# Tuning a minibinder against a PilZ domain-containing protein

The target was a PilZ domain-containing protein from Pseudomonadota.

Target sequence: MAAFGSARPVDERGTPRDEVHFRTRAFGPDARPVNLLIVNISALGLMARCDVPYKVGDRLTVTLPVVGVITTEIRWLLGGRIGCELDQAIELADYYDLLAVLLRGR

Starting minibinder: MTFEEAKKILIAKIGKKIEDLDEVLSERGDSPKYSESEKFVYEDETYELEVIEFENGSRYAVLVKIDENGNFELVAYINLDEQ

Predicted complex (target, then binder):
């Protein structure tokens, strides 16, 4: 991890996003499973690699450590990447616990 | 550049190494919106070309291959503002 205070991407609400590389399972429409590679995350959203051509507005149920299964809505898709907004923000204490796990498991 | 010019450039990139789109998308922070798209067949494979504009005004053209299950594989992309 870079320790030099590099600028981090912020999501569309101005919340900084943290770079991660976390593989997990999600469930799309009709509870169909899909594997995601989460590449950045914040308390409000995430970006993942996903090769299934979902649509804007589709919902994914994403499995995360610490916080369990969360629900999200796809806000954009581009080139096999998806941007998802969480239905509920992760409480900050839980978010930092989550982030610690995601960064250890790289 | 025009949509047809972008298509020509992207087809020429099929089979070549791709720069990491994840980093490009992470640096934008925006929700992109689509402005143009076209599906086409090239050498018996189905592709989709998408032109996308981010809220900060930057524009990209992205080419994906669509496999027999309908899944996307990223093939190439270009920054339309640098061409």
């Amino acid at each position: 991890m870079a320790a030099f205070g590099s600028a981090r991407p912020v999501d569309e609400r101005g919340t900084p996003r943290d770079e991660v590389h976390f593989r997990t399972r999600a469930f799309g429409p009709d509870a169909r499973p899909v594997n995601l590679l989460i590449v950045n995350i914040s308390a409000l959203g995430l970006m993942a690699r996903c090769d299934v051509p979902y649509k804007v507005g589709d919902r994914l149920t994403v499995t995360l450590p610490v916080v369990g299964v969360i629900t999200t809505e796809i806000r954009w898709l581009l080139g096999g990447r998806i941007g998802c907004e969480l239905d509920q923000a992760i409480e900050l204490a839980d978010y930092y616990d989550l982030l610690a796990v995601l960064l250890r498991g790289r | 550049m025009t949509f047809e010019e972008a298509k020509k450039i992207l087809i020429a990139k099929i089979g070549k190494k791709i720069e990491d789109l994840d980093e490009v998308l992470s640096e934008r922070g925006d929700s992109p919106k689509y402005s143009e798209s076209e599906k086409f067949v090239y050498e018996d494979e189905t592709y989709e070309l998408e032109v996308i504009e981010f809220e900060n005004g930057s524009r990209y053209a992205v080419l994906v291959k669509i496999d027999e299950n309908g899944n996307f594989e990223l093939v190439a992309y270009i920054n339309l503002d640098e061409q």

Every structure here, and every verdict on whether a change helped or hurt binding, was computed rather than measured.

## The binder's strands

Trial 1 made S35M+T46N+E50Q in the binder's first two strands. The old residues had no contacts to describe, since the starting design could not be placed reliably on the target. Under these substitutions, predicted binding was better, and the variant became the template, the design on which further changes were built.

M35 rested against target V56 and W76, and Q50 hydrogen-bonded to the backbone of target G79, while N46 found no lasting partner. A greasy methionine suits that nonpolar pair, and glutamine can donate a hydrogen bond where glutamate normally cannot. Either may have helped, though the three changes were not separated.

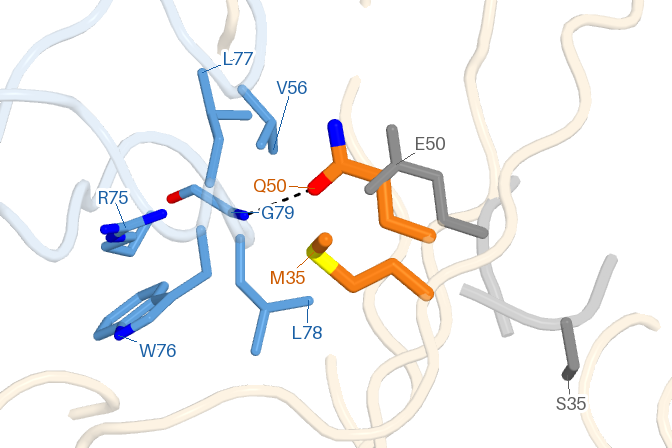
E50Q and S35M near target V56, W76 and G79, with old side chains in gray, new ones in orange and target residues in blue. The close-ups each come from a single predicted structure, whose polar contacts are dashed; the text goes by what most predictions agree on, which may be fewer bonds.

Trial 2 made N71S in the fourth strand, where the asparagine lay against target D51. In the N71S variant, the modelled interaction was weakened. Serine still touched target D51, but the neighbouring binder residue F72 lost contact with target L77, so the cost may have come from a disturbance next door.

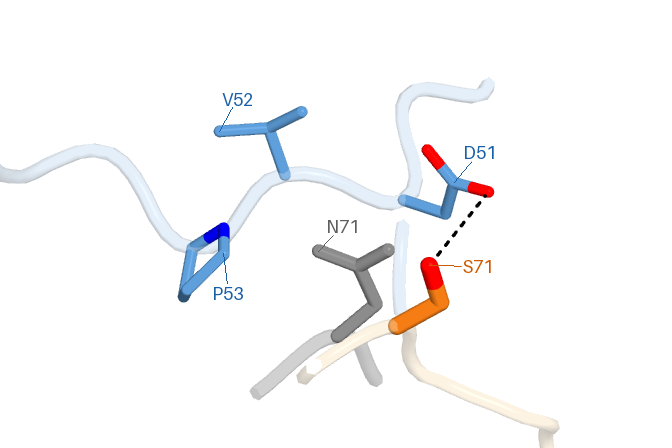
N71S beside target D51, V52 and P53.

## The second helix and the loop after it

Trial 3 combined D22Q+M35V+Q50V. D22, in the binder's second helix, sat against target V39 and R49 and formed salt bridges with target R49 and R81. M35 touched target V56 and W76, and Q50 bonded to target G79. The variant's predicted grip loosened sharply.

No reliable bound arrangement emerged. The substitutions removed a negative charge, shortened a nonpolar side chain and took away a hydrogen-bonding amide, and any of these could have mattered.

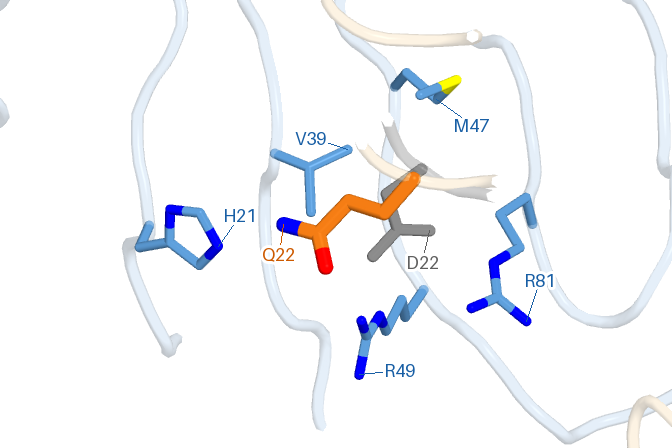
D22Q laid onto the template's pose, near target V39, R49 and R81.

Trial 4 made D30V, replacing a loop aspartate that formed a salt bridge with target R17. Honestly, the mutant looked like a step backward in the prediction. Valine only grazed target W76, and binder R28 came away from that same tryptophan. A glancing nonpolar contact was apparently poor compensation for those losses in this template.

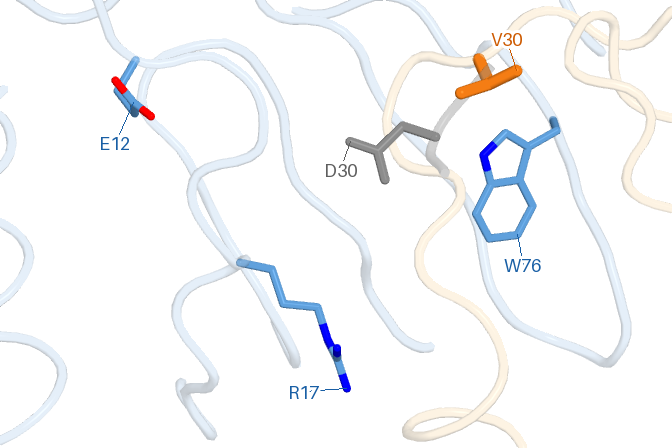
D30V with target E12, R17 and W76.

Trial 5 tried S26F+R28N+N71S. S26 lightly touched target N40 and M47, R28 leaned on target W76, and N71 lay against target D51. Placed in the template, the trio shifted computed binding unfavorably.

F26 reached target P9, D18, E19 and N40, S71 hydrogen-bonded to the backbone of target D51, and binder D20 gained a salt bridge with target R49. However, N28 held on to nothing, and binder L25, P32 and M35 lost target L78, R75 and V56, respectively. The packing surrendered probably outweighed the additions.

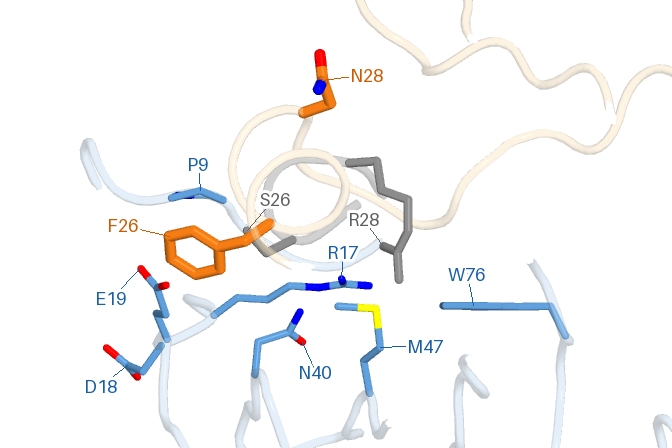
S26F and R28N among target P9, D18, E19, N40 and W76.

## Strands and helix around target G79 and N40

Trial 6 made V64S in the third strand, where valine sat against target G79. Under V64S, predicted binding was worse, and the binder's position became uncertain. Glycine leaves its backbone open for close packing, and a small polar serine may have covered it too poorly in this template.

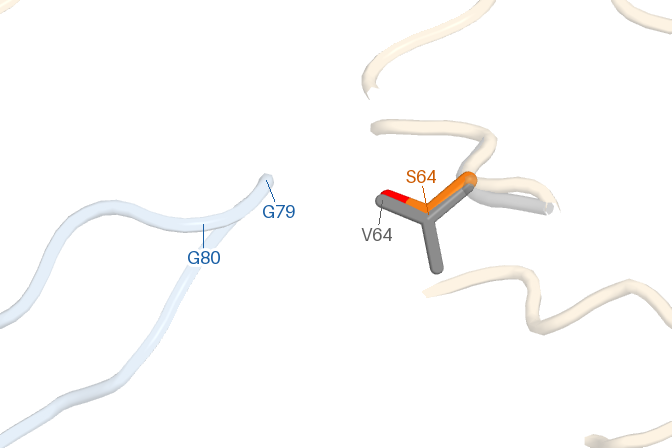
V64S laid onto the template's pose, beside target G79 and G80.

Trial 7 combined L21N+Q50D+F72Y. L21 rested on target R81, and Q50 bonded to target G79. F72 shared a backbone-to-backbone hydrogen bond with target D51 and nestled against target P53, L77 and G80. In this variant, the modelled interaction was greatly weakened.

There was no dependable complex to inspect. All three replacements were more polar or more highly charged, which may have made them costly to bury, but no single one could be blamed.

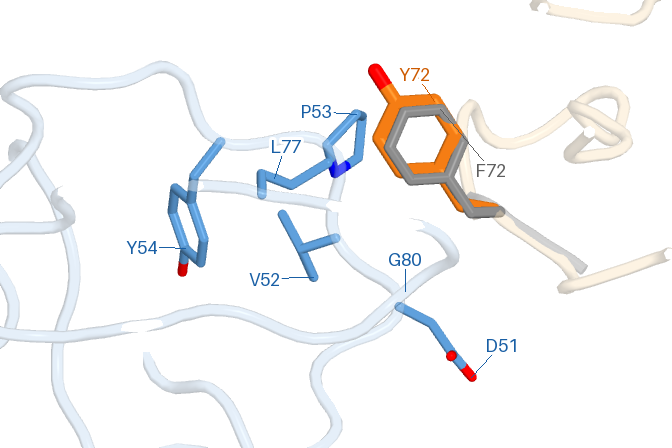
F72Y laid onto the template's pose, near target D51, P53, L77 and G80.

Trial 8 paired S26F+V64S, changing the serine that brushed target N40 and M47 and the valine against target G79. The variant's predicted grip loosened.

The binder shifted on the target, leaving F26 against target R17 and N40 and S64 scarcely touching target G79. Binder D22 gained packing with target R81, and binder Y34 bonded to the backbone of target L77. Meanwhile binder R28, D30 and P32 lost target W76, R17 and R75, respectively. The shift seems to have cost more along the helix end and loop than it returned elsewhere.

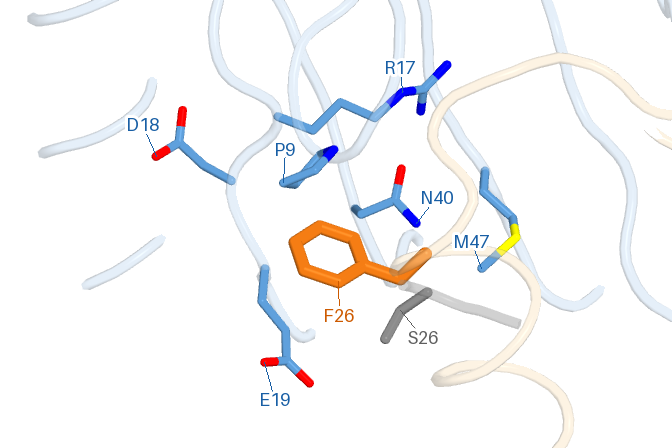
S26F with target R17, N40 and their neighbours.

Trial 9 made S26F+N71S, leaving R28 in place this time. The old serine skimmed target N40 and M47, and the asparagine touched target D51. Honestly, the modelled mutant looked like a step backward.

F26 covered target P9, D18, E19 and N40, and S71 stayed against target D51. Yet binder R28 and F54 both lost target W76, and binder Y60 lost target L78. Keeping the arginine did not keep its contact, and the lost packing may again have decided the result.

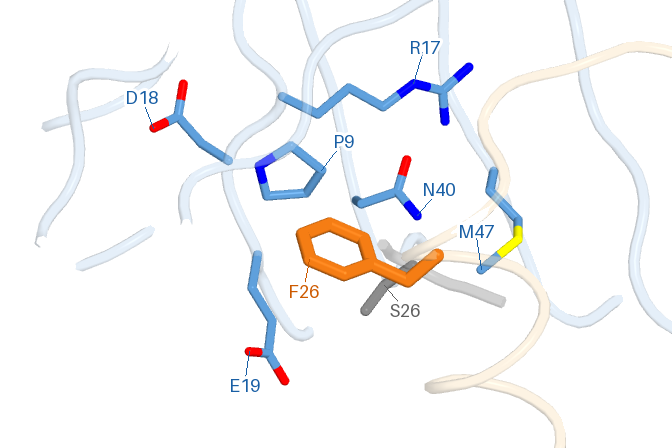
S26F facing target P9, D18, E19 and N40.

## Around target R49 and R81

Trial 10 made L74I in the fourth strand, where leucine only just reached target G79 and R81. Placed in the template, L74I shifted predicted binding very unfavorably, and the binder could no longer be positioned with confidence. Such faint contacts did not explain so large an effect. Isoleucine branches closer to the backbone, so shape may have mattered.

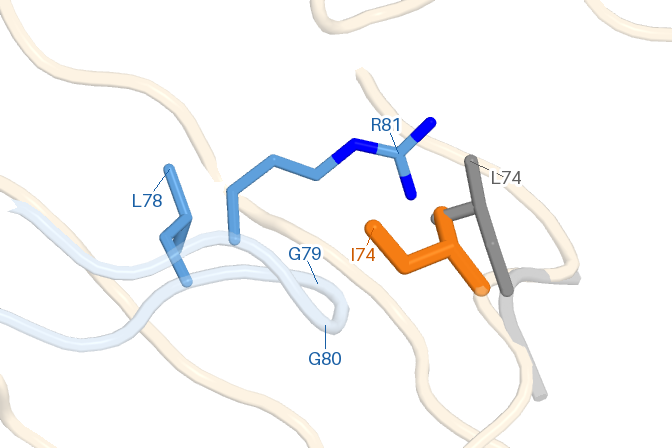
L74I laid onto the template's pose, beside target L78 through R81.

Trial 11 made D22Y alone, replacing the aspartate that touched target V39 and bridged target R49 and R81. Under D22Y, computed binding was far worse, with no trustworthy placement. A compact carboxylate suits a site between two positive side chains. Tyrosine removed that charge and added bulk, and both changes probably counted against it.

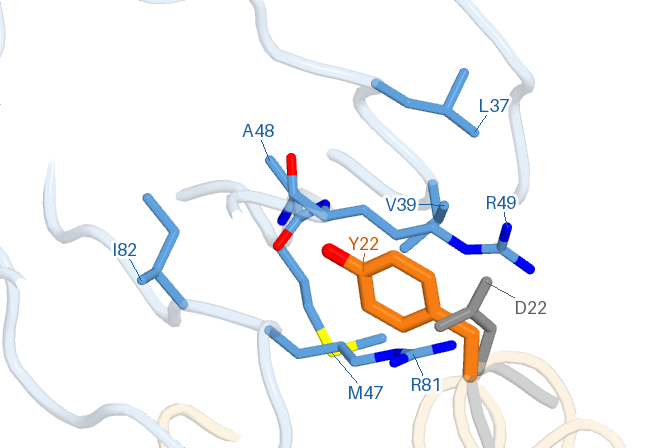
D22Y laid onto the template's pose, among target V39, M47, R49 and R81.

Trial 12 tried D22W+N71I, changing the same arginine-bridging aspartate and the asparagine against target D51. In this variant, the predicted interaction was severely weakened, and no convincing complex formed. N71I may have contributed, but glutamine, tyrosine and tryptophan at binder position 22 all lacked a negative charge, which offered the simplest shared explanation.

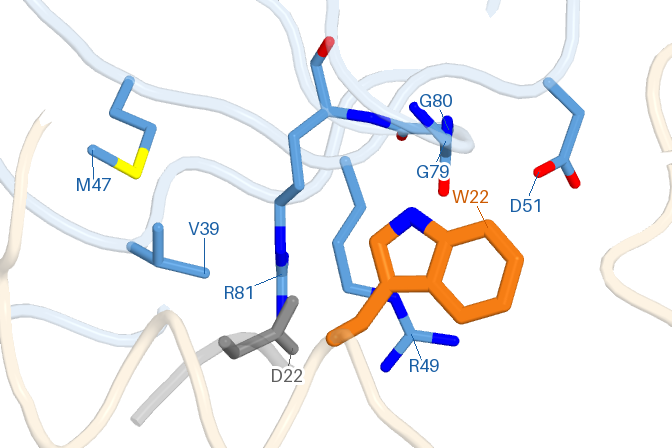
D22W with target V39, M47, R49 and R81.

## Facing the target loop from P9 to E19

Trial 13 combined E23R+S26F+D30V. E23 had no consistent partner, S26 grazed target N40 and M47, and D30 formed its salt bridge with target R17. The variant's predicted grip tightened, and it became the new template.

R23 formed a salt bridge with target E19, while F26 spread across target P9, R17, D18, E19 and N40. V30 brushed target W76, which binder R28 again let go. Reversing the charge near an acidic target residue plausibly helped, and freeing target R17 from D30 may have let it settle against the new ring. D30V had lost alone and S26F in other combinations, but E23R was never tested by itself, so the gain belonged to the set.

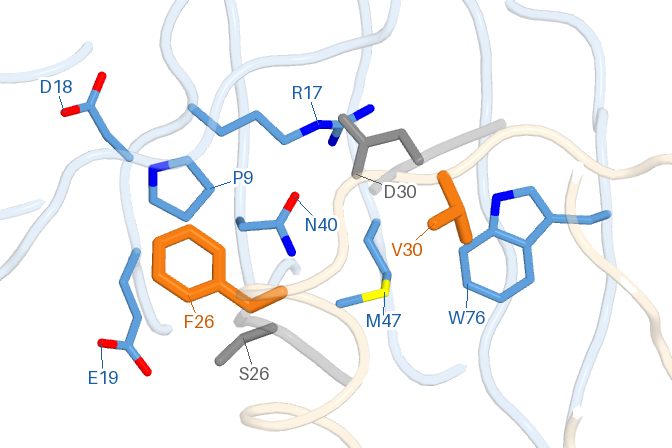
S26F and D30V with target P9, R17, D18, E19, N40 and W76.

## The sheet near target D51 and L78

Trial 14 made L74N, replacing the leucine that lightly touched target G79 and R81. Honestly, the mutant looked like a large step backward in the model.

The asparagine lay against target G79 and hydrogen-bonded to its backbone and to target R81. But binder V62 lost target G79, binder N71 lost target D51, and the backbone bond between binder F72 and target D51 disappeared. The new bonds apparently came at the expense of the surrounding fit. Together with L74I, this suggested that leucine's particular shape helped seat the sheet.

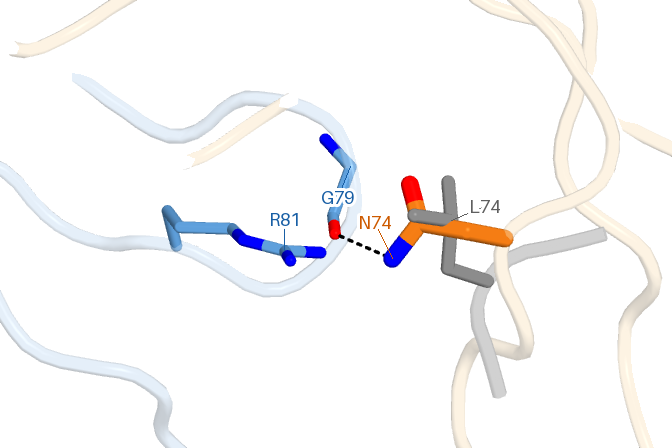
L74N beside target G79 and R81.

Trial 15 made F72P. In this template, the phenylalanine touched target P53 and G80 and shared a backbone hydrogen bond with target D51. Placed in the template, F72P shifted predicted binding favorably, and it was carried forward.

Proline, which has no backbone NH to donate, made only light contact with target C50, D51 and G80. Binder Q50 gained packing against target L78, while packing was lost between binder D22 and target R49 and between binder V62 and target G79. These contacts did not readily explain the gain. Proline's rigidity may have favored a useful local backbone shape.

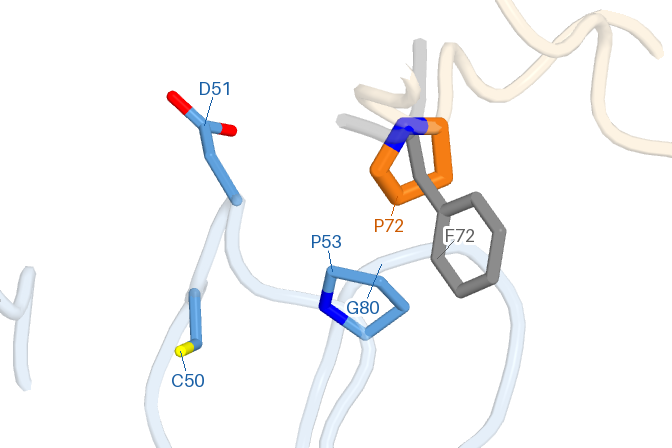
F72P near target C50, D51, P53 and G80.

Trial 16 made I78L at a fourth-strand binder position with no persistent target contact. Under I78L, computed binding was worse. The new leucine did not engage the target either, but binder M35 lost target W76. The effect was presumably indirect, perhaps passed along through the binder's own packing.

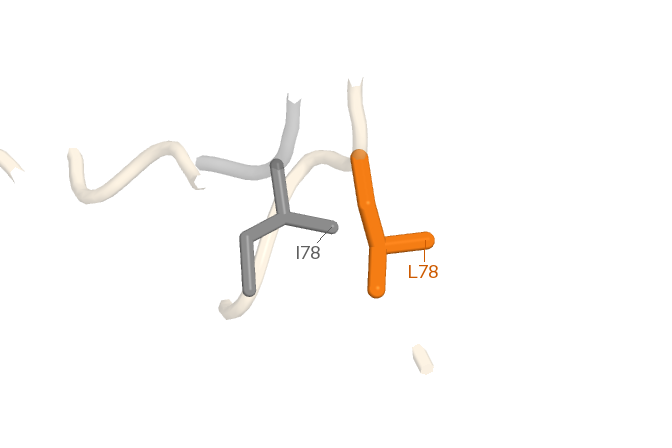
Binder I78L, with no target residue close enough to draw.

Trial 17 paired Q50D+E55Y. Q50 lay against target L78 and hydrogen-bonded to the backbone of target G79, while E55, in a loop, skimmed target E12. In this variant, the modelled interaction was greatly weakened.

D50 lost the hydrogen bond and hardly reached target L78, Y55 only skimmed target E12, and binder M35 lost target W76. The shorter, charged aspartate was the likelier culprit, since it could not reproduce glutamine's reach or donor group, although it was not tested alone.

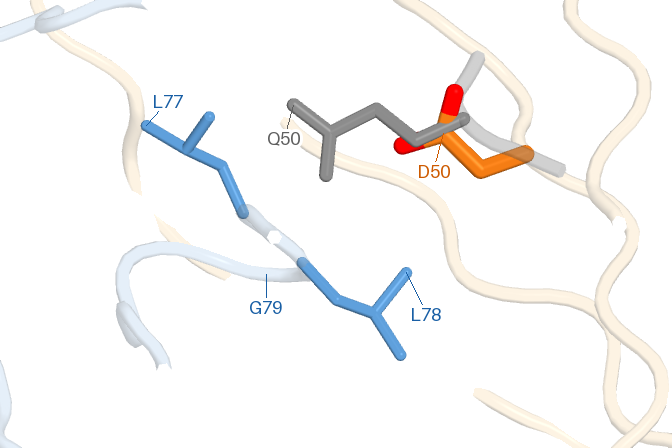
Q50D beside target L77, L78 and G79.

Trial 18 combined V64S+N71S. V64 sat against target G79, and N71 by now only grazed target D51. The variant's predicted grip tightened, and both substitutions entered the template.

S71 packed against target D51 and hydrogen-bonded to its backbone, while S64 kept a faint contact with target G79. Binder Q50 added a hydrogen bond to the backbone of target L77, although binder L25 and M35 lost target W76. Each substitution had lost alone in an earlier template. Together, and with changes such as F72P in place, the smaller side chains may have let the sheet line up better with the target's backbone.

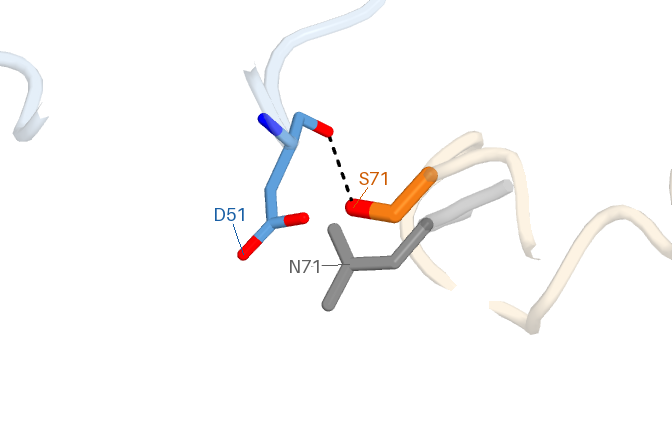
N71S beside target D51.

## The second helix and first strand

Trial 19 tried F26M+Y34K. F26 covered target P9, R17, D18, E19 and N40, while Y34 had no regular target partner. Honestly, the mutant looked like a step backward in predicted binding.

M26 kept target P9, E19 and N40 but not R17 or D18, and K34 remained unengaged. New packing of binder L25 against target W76 and binder L74 against target G79 did not make up the difference. A flexible methionine probably covered this patch less well than a broad ring, though Y34K may also have carried a cost.

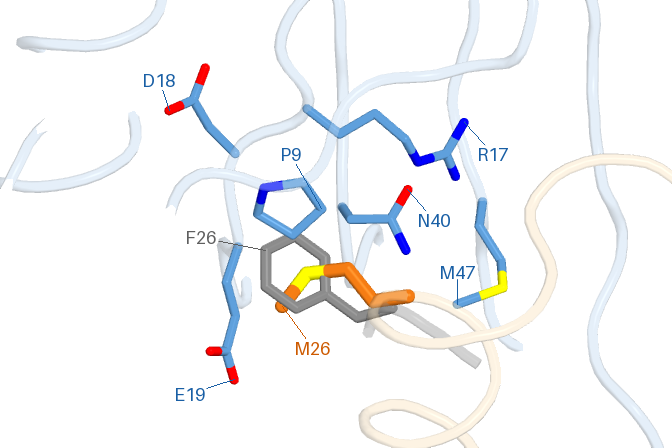
F26M among target P9, R17, D18, E19 and N40.

## What this target wants from a binder

The best design came from trial 18 and was predicted to bind far better than the start, with a confidently modelled interface. It carried E23R+S26F+D30V+S35M+T46N+E50Q+V64S+N71S+F72P.

Final sequence: MTFEEAKKILIAKIGKKIEDLDRVLFERGVSPKYMESEKFVYEDENYELQVIEFENGSRYAVLSKIDENGSPELVAYINLDEQ

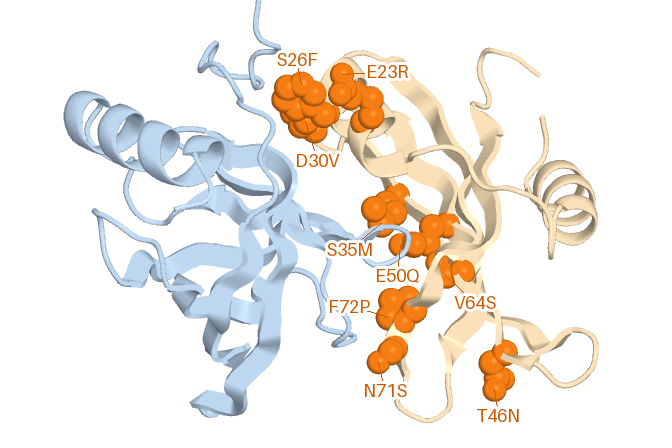
The final complex, with the target in pale blue, the binder in pale orange and side chains that differ from the start as orange spheres.

On the binder's second helix, the predictions favored complementary charges beside nonpolar packing. That meant aspartate at 22 between target R49 and R81, arginine at 23 for target E19, and a broad aromatic ring at 26 over target P9, R17 through E19, and N40. Binder L25 lay against target M47 and L78. In the following loop, S31 hydrogen-bonded to target E12 and P32 rested on target W76, though none of these three positions was varied.

On the sheet, the predictions favored neutral polar side chains that could bond to the target's backbone: glutamine at 50 for target L77 and G79 and, in the final setting, serine at 71 for target D51. Binder I52 and V62 supplied nonpolar cover for target L78, and proline at 72 sat against target G80.

The predictions argued against replacing binder D22 with a neutral residue, shortening Q50, or assuming that lightly engaged or noncontacting binder residues such as L74 and I78 were free to change. Extra contacts at one position were no guarantee of a gain. Binder S26F, D30V, V64S and N71S were favored only in particular combinations, so each is best judged together with the residues around it.